The target is the large ribosomal subunit protein uL10 of Xylella fastidiosa. Its site combines helices, strands and loops, with many nonpolar side chains and a few charged ones. Every structure and binding outcome described here is computed, not measured.

Target sequence: MALNIFQKQEVVEELAGVATKAHSLIVAEYAGITVSQMTAMRKQARESGVYLKVVKNKLAARALGDTEYAVIKEKLIGPLLYAFSLEDPGAAGRLIKEFSKKHDKLKSKTVSLGGVLYPAGHVDVLASLPTRLQALAMLARVLSEPVTLFARAIKAVADDKSETVAVSAPEASQA

Starting minibinder, 78 residues: MSRERRRAERRAMRFIARAARRIAALRRMKNKGRRKRAVRALMRALDEKEKEYKSAGLYKFAFIIIFLKKELKELMKS

Predicted complex (target, then binder):
């Protein structure tokens, strides 16, 4: 069913609102994806904090023109799928990477964050970003790695001292 | 070459951890004027590191910096 002017404006407003809150965007070609595969992908998107929508390019260009994602304008060719990460910056990357592995017809076209375009291969980089929970665990681990262990290692070469130390060194400065 | 890459990655992760800790401390700072100045200073450092990491091909760390910048911008609104 063709969208009337009110429905088109509603889509534009919805997409623009999502874009202002999103951490990243992946634009993908989805030609050849079946209805059942798309339904599965939409379900996983809802569960993982990804806004997933097929939107006509003119409406997408209109919605995103005043956002940091305006840079995608020159990439809007053919039928495209838009995946915005809402909960963490890597959510859409993990979703698209997982489904692209299973369904070779799903092809990333571009990635955008920070007002910049990135090549399709950067989906893998986005997918590798920590989740919010992983970031907290990573921060606890790195912040408990004392700079003093490095300083003490240097001093230990010069001095002959030993003492009891609570050690947490996930990112030691050794090679 | 791979060895130097791993060292650069460890340095990047240390900077990111310190930046995230600084953001957490700034959230607790009560003096809005002092907080705003500190936020601007940290934003400049994050911008510099983002460029450095992009130019070095350390895109994972550059993307984390972009995320931290968004967190820091939210503090400016309070």
């Amino acid at each position: 069913m063709a969208l009337n002017i009110f429905q088109k404006q509603e889509v534009v407003e919805e997409l623009a609102g999502v874009a202002t809150k999103a951490h990243s965007l992946i634009v993908a070609e989805y030609a050849g994806i079946t209805v059942s595969q798309m339904t599965a992908m939409r379900k996983q998107a809802r569960e993982s904090g990804v806004y997933l929508k097929v939107v006509k390019n003119k409406l997408a260009a209109r919605a995103l023109g005043d956002t940091e994602y305006a840079v995608i304008k020159e990439k809007l060719i053919g039928p495209l799928l838009y995946a915005f990460s809402l909960e963490d910056p890597g959510a859409a990357g993990r979703l698209i990477k997982e489904f692209s592995k299973k369904h070779d017809k799903l092809k990333s076209k571009t990635v955008s964050l920070g007002g910049v375009l990135y090549p399709a291969g950067h989906v893998d980089v986005l997918a590798s970003l920590p989740t919010r929970l992983q970031a907290l665990a990573m921060l606890a681990r790195v912040l408990s790695e004392p700079v003093t262990l490095f300083a003490r290692a240097i001093k230990a070469v010069a001095d002959d001292k030993s003492e009891t130390v609570a050690v947490s060194a996930p990112e030691a400065s050794q090679a | 070459m791979s060895r130097e890459r791993r060292r650069a990655e460890r340095r990047a992760m240390r900077f990111i951890a310190r930046a995230a800790r600084r953001i957490a401390a700034l959230r607790r700072m009560k003096n809005k004027g002092r907080r705003k100045r500190a936020v601007r200073a940290l934003m400049r450092a994050l911008d510099e590191k983002e460029k450095e990491y992009k130019s070095a091909g350390l895109y994972k760390f550059a993307f984390i910096i972009i995320f931290l910048k968004k967190e820091l911008k939210e503090l400016m609104k309070s």

At the start, binder helix 3 lays Y59, F63, I64, I66 and F67 against the target, while its K70 forms a salt bridge with target E68. Binder helix 1 meets the target between M138 and E145. All mutations are in the binder, and each variant is compared with the parent sequence, the best design up to that point.

With F67→Y, predicted binding is greatly reduced. Binder F67 rests against target H23 and P89, whereas the variant has no reliable placement. The added hydroxyl may be hard to accommodate in this arrangement of the interface.

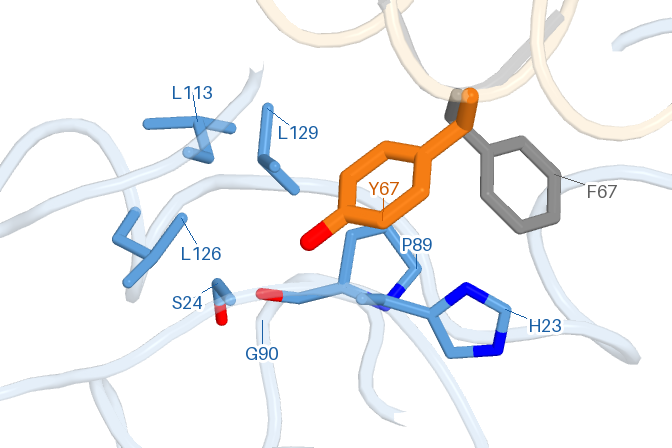
F67→Y near target H23, P89 and L129, with the old side chain gray, the new one orange and target residues blue. Here and below, any dashes link polar atoms that lie close in one sampled model; the discussion ignores those that don't recur across predictions.

The combination R21→P, F63→D and F67→R is predicted to bind far worse, and no dependable complex emerges. In the parent sequence, R21 touches target L143, and F63 sits among target L113, Y118, H122, V125, L126 and L129. Replacing two aromatic rings with charges probably undermines nonpolar packing, and proline may also distort helix 1.

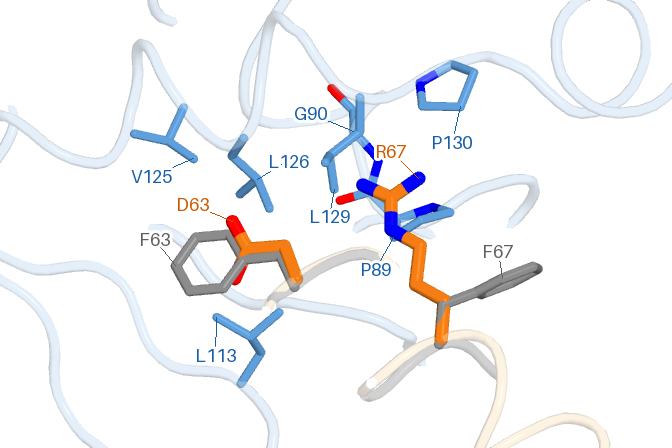
F63→D and F67→R on the parent pose, near target P89, L113, V125 and L129.

Together, M13→E, I64→M and F67→Y have a positive predicted effect, and this variant becomes the parent sequence. The binder shifts: position 13 leaves target M138, M64 keeps target P130 but not L129, and R21 gains target V142. Binder Y67 meets target H23 and P89 as phenylalanine did. Tyrosine's earlier penalty therefore seems to depend on its surroundings, though which accompanying mutation relieves it is unresolved.

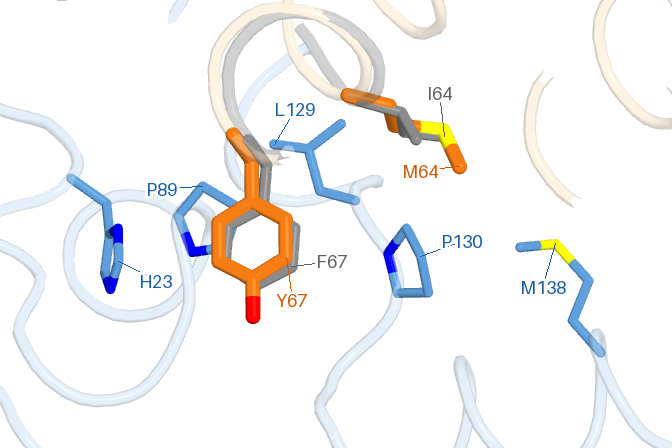
F67→Y and I64→M with target H23, P89, L129 and P130.

A38→Y, V39→I, E71→L and E74→R improve predicted binding, and all four are carried forward. None of the replaced residues held a stable contact. Now L71 lies against target L133, and R74 hydrogen-bonds to target H23 and the K21 backbone. The pose adjusts, bringing A20 onto target A137 while separating A17 from target V142 and R21 from target L143. Binder Y38 and I39 remain unengaged, so the helix 3 contacts are a plausible but unisolated source of the gain.

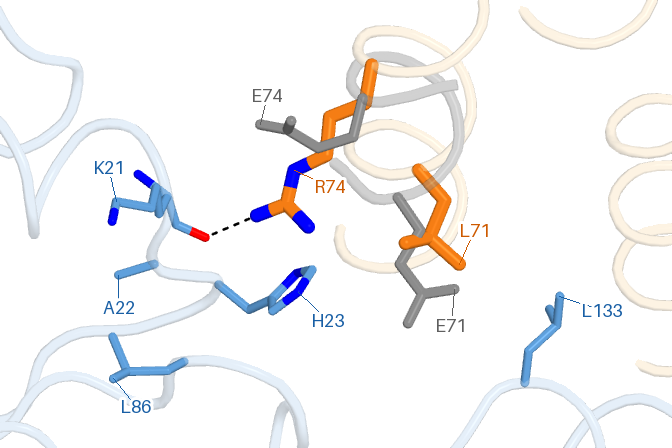
E74→R and E71→L with target K21, H23 and L133.

The variant carrying I16→M, I23→Y and I66→R is much less likely to bind, by the model, and its position is uncertain. In the parent sequence, I16 contacts target L136 and L139, I23 grazes target L133, and I66 covers target L113 and G114. Arginine may suit that last, uncharged patch poorly.

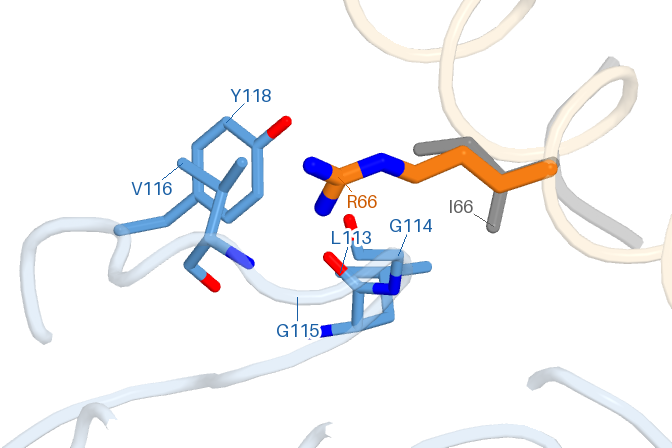
I66→R on the parent pose, near target L113, G114 and V116.

For E13→M, R14→V, A17→F and R27→L, the predicted effect is negative. Binder F17 meets target L136, where alanine met target A137. K70 gains a hydrogen bond to target Y69, but binder A20 and L71 lose their packing and R74 loses its bond to target H23. The bulkier ring may push the binder out of register.

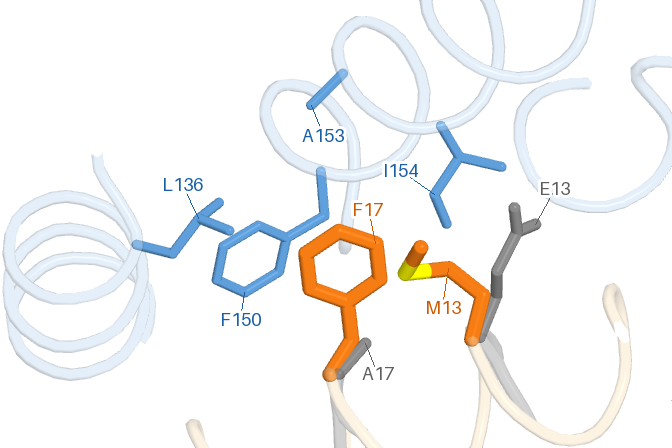
A17→F and E13→M in the variant's pose, with target L136, F150 and I154.

R22→N, R28→H, F63→V and R74→W are computed to be strongly unfavorable as a set. The binder adopts a different pose, with V63 against target P89, L129 and P130, and W74 replacing neither of arginine's hydrogen bonds. N22 only brushes target V167, and H28 has no lasting partner. Valine is probably too small for the space phenylalanine filled.

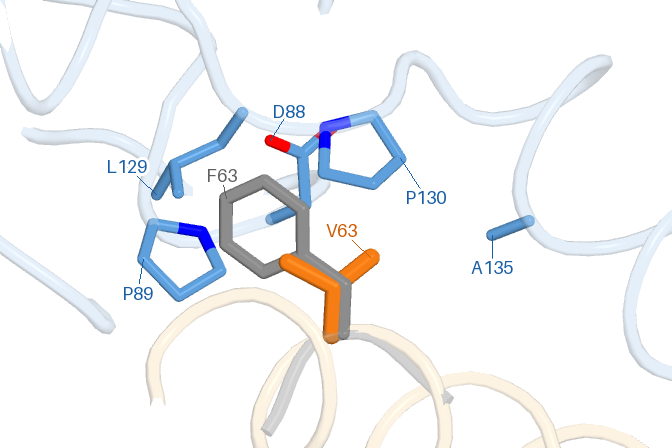
F63→V in the variant's pose, with target P89, L129 and P130.

I66→H sharply reduces predicted binding. Isoleucine's fit against target L113 and G114 gives way to a complex that cannot be modelled with confidence. This single mutation suggests that the patch prefers an aliphatic side chain to a polar ring, consistent with the earlier variant containing R66.

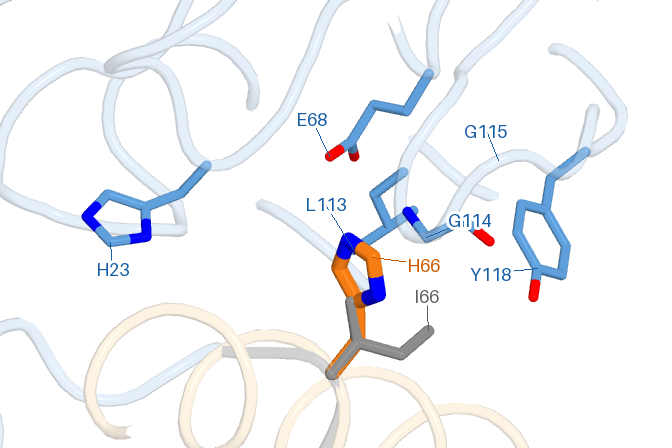
I66→H on the parent pose, near target L113, G114 and Y118.

With I16→E, A17→M and R27→W, the binder is predicted to bind much worse and finds no settled orientation. Glutamate puts a charge where I16 met target L136 and L139, which is probably costly. Methionine may also crowd target A137, while binder R27 had only a marginal contact with target L133 to lose.

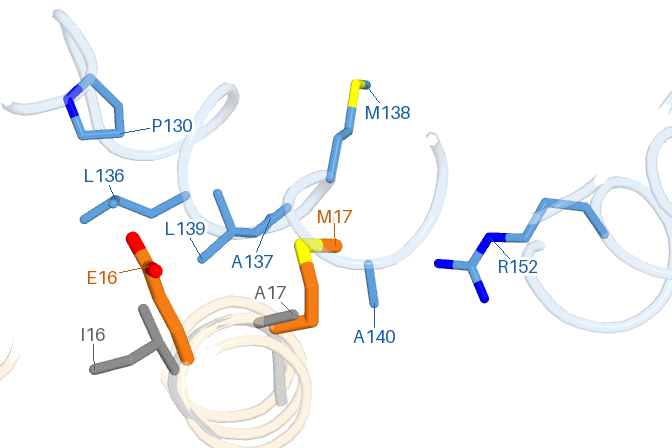
A17→M and I16→E on the parent pose, near target L136, A137 and L139.

E13→I, A17→W and R18→H make binding less likely, by the model. Binder I13 packs against target M138 and V142, W17 trades target A137 for L139 and L143, and H18 stays unengaged. These nonpolar contacts form in a different pose, so they apparently replace the parent arrangement instead of reinforcing it.

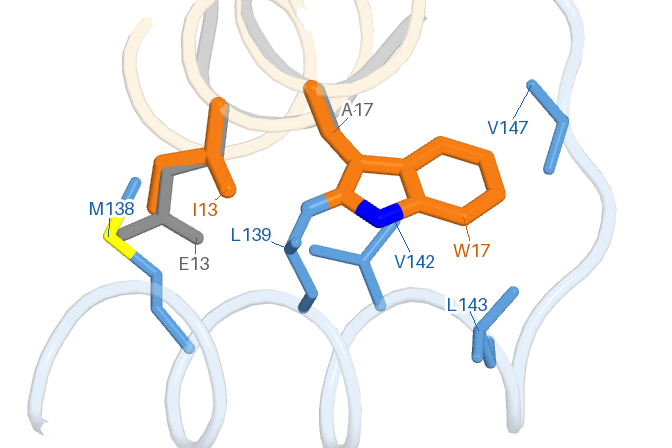
A17→W and E13→I in the variant's pose, with target M138, L139, V142 and L143.

Y59→S has a large negative predicted effect. The tyrosine lies against target Y118 and H122, and without it the binder has no well-defined placement. Serine keeps a hydroxyl but lacks the ring and its reach, which points to lost aromatic packing.

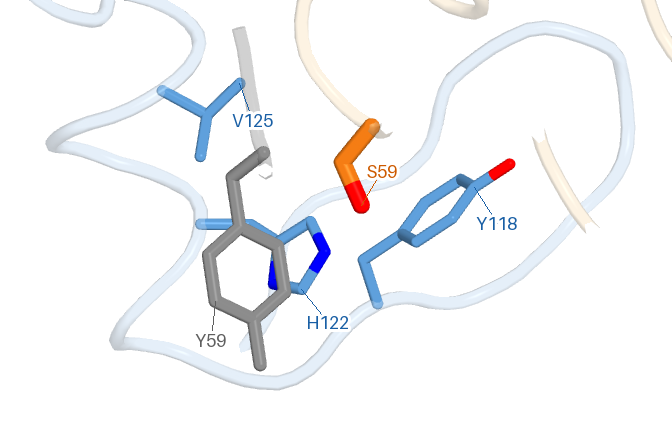
Y59→S with target Y118, H122 and V125.

With I23→T, R27→Y and M64→R, predicted binding falls steeply, and no trustworthy pose results. Binder I23 and R27 only skim target L133, but M64 by now nestles among target L129, P130 and L136. A charge in that nonpolar cluster is a plausible cause, although it is not tested alone.

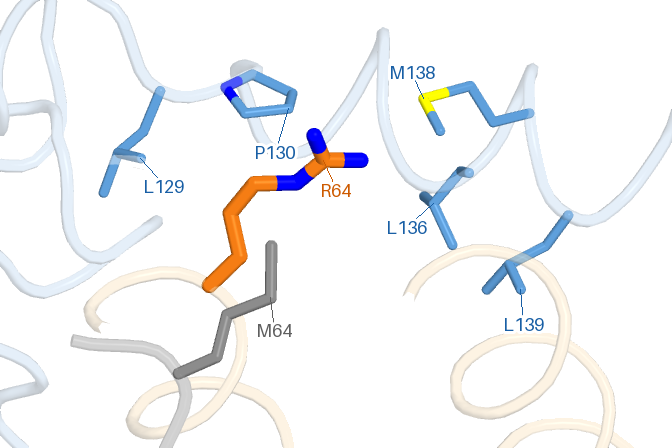
M64→R with target L129, P130 and L136.

The set R14→E, A17→L and K70→R is computed to be unfavorable. R70 preserves lysine's contacts with target A22, H23 and E68, but L17 moves to target M138 and E14 loses a faint contact with target A140. Although Y59 gains target V125, L71 leaves target L133 and R74 no longer bonds to target H23. Again, a larger residue at binder position 17 accompanies a displaced pose.

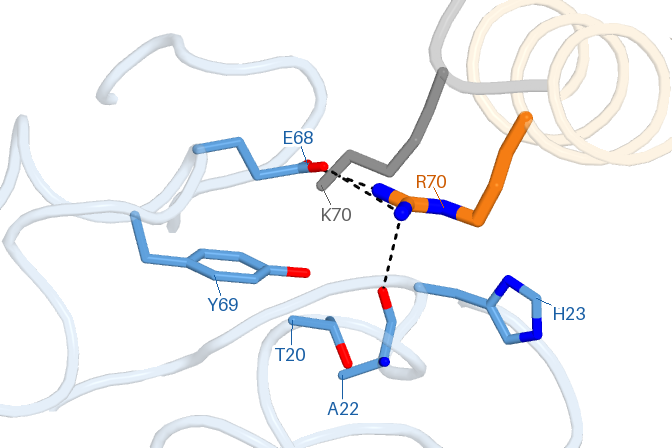
K70→R with target A22, H23 and E68.

A variant with I23→M, Y59→F and R74→A is predicted to bind worse. F59 retains target Y118 and H122 and adds V125, so that packing does not require the hydroxyl. Alanine cannot supply R74's side-chain hydrogen bonds, M23 lacks a steady partner, and binder A20, K70 and L71 lose packing as the pose moves. These losses may account for the decline.

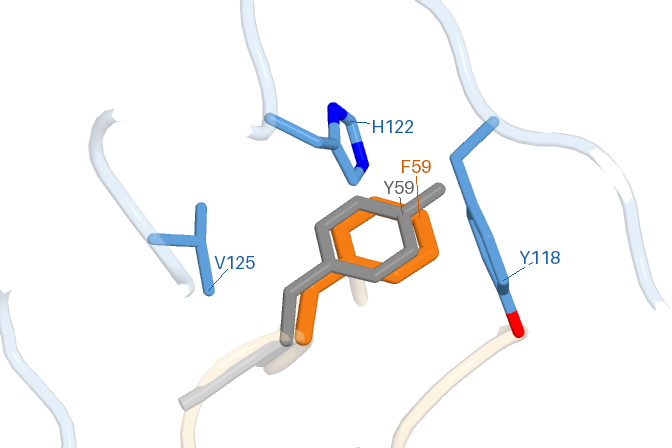
Y59→F in the variant's pose, with target Y118, H122 and V125.

Combining A17→V, R22→H, F63→Y and Y67→Q is computed to be highly unfavorable, leaving the binder's location unresolved. Tyrosine adds a hydroxyl within the largely nonpolar target pocket around binder F63, and glutamine removes the ring that met target H23, P89 and L136. Either could disrupt the fit, as could the extra bulk of V17 beside target A137. Binder R22 had no stable contact to lose.

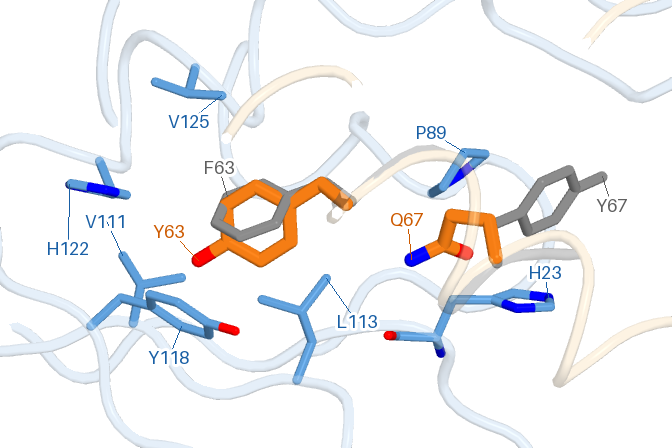
F63→Y and Y67→Q on the parent pose, near target H23, P89, L113, Y118 and V125.

With I23→V, predicted binding is greatly improved, and the mutation is kept. Valine settles against target L133, which isoleucine only grazed. In the shifted pose, binder R14 and R22 form salt bridges with target E171 and E145, respectively, and binder L26 reaches target F150. Removing one methylene may let helix 1 seat more closely, since the local contact alone hardly explains so large a change.

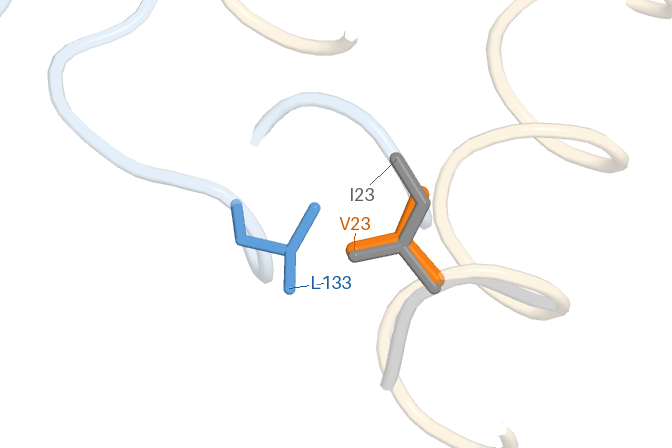
I23→V in the variant's pose, with target L133.

This last variant is the best overall. It carries M13→E, I23→V, A38→Y, V39→I, I64→M, F67→Y, E71→L and E74→R, has a confidently modelled interface, and is predicted to bind far better than the start.

Final minibinder: MSRERRRAERRAERFIARAARRVAALRRMKNKGRRKRYIRALMRALDEKEKEYKSAGLYKFAFMIIYLKKLLKRLMKS

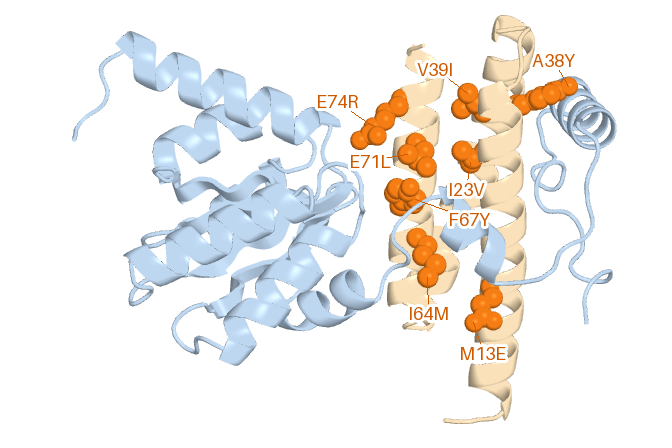
The final complex, with the target pale blue, the binder pale orange and side chains that differ from the start as orange spheres.

The predictions favor a binder anchored by the nonpolar face of helix 3: an aromatic ring at position 59 against target Y118 and H122, phenylalanine at 63 in the adjoining pocket, methionine at 64 by target L129 and P130, and isoleucine at 66 over target L113 and G114. An aromatic ring at 67 covers target H23 and P89, though tyrosine's suitability depends on context. Further along, L71 meets target L133, while the basic K70 and R74 hydrogen-bond to the target around K21 and pair with target E68 and E87, respectively.

On helix 1, the favored pattern is isoleucine at 16, alanine at 17 and 20, and valine at 23, flanked by arginines at 14 and 22 that reach target glutamates. Binder L26 and Y38 extend the packing to target F150. The predictions argue against charged or polar replacements at binder positions 16, 63, 64 and 66, loss of the rings at 59, 63 and 67, removal of R74, and added bulk at 17 or 23, although most of these changes are tested only in combination.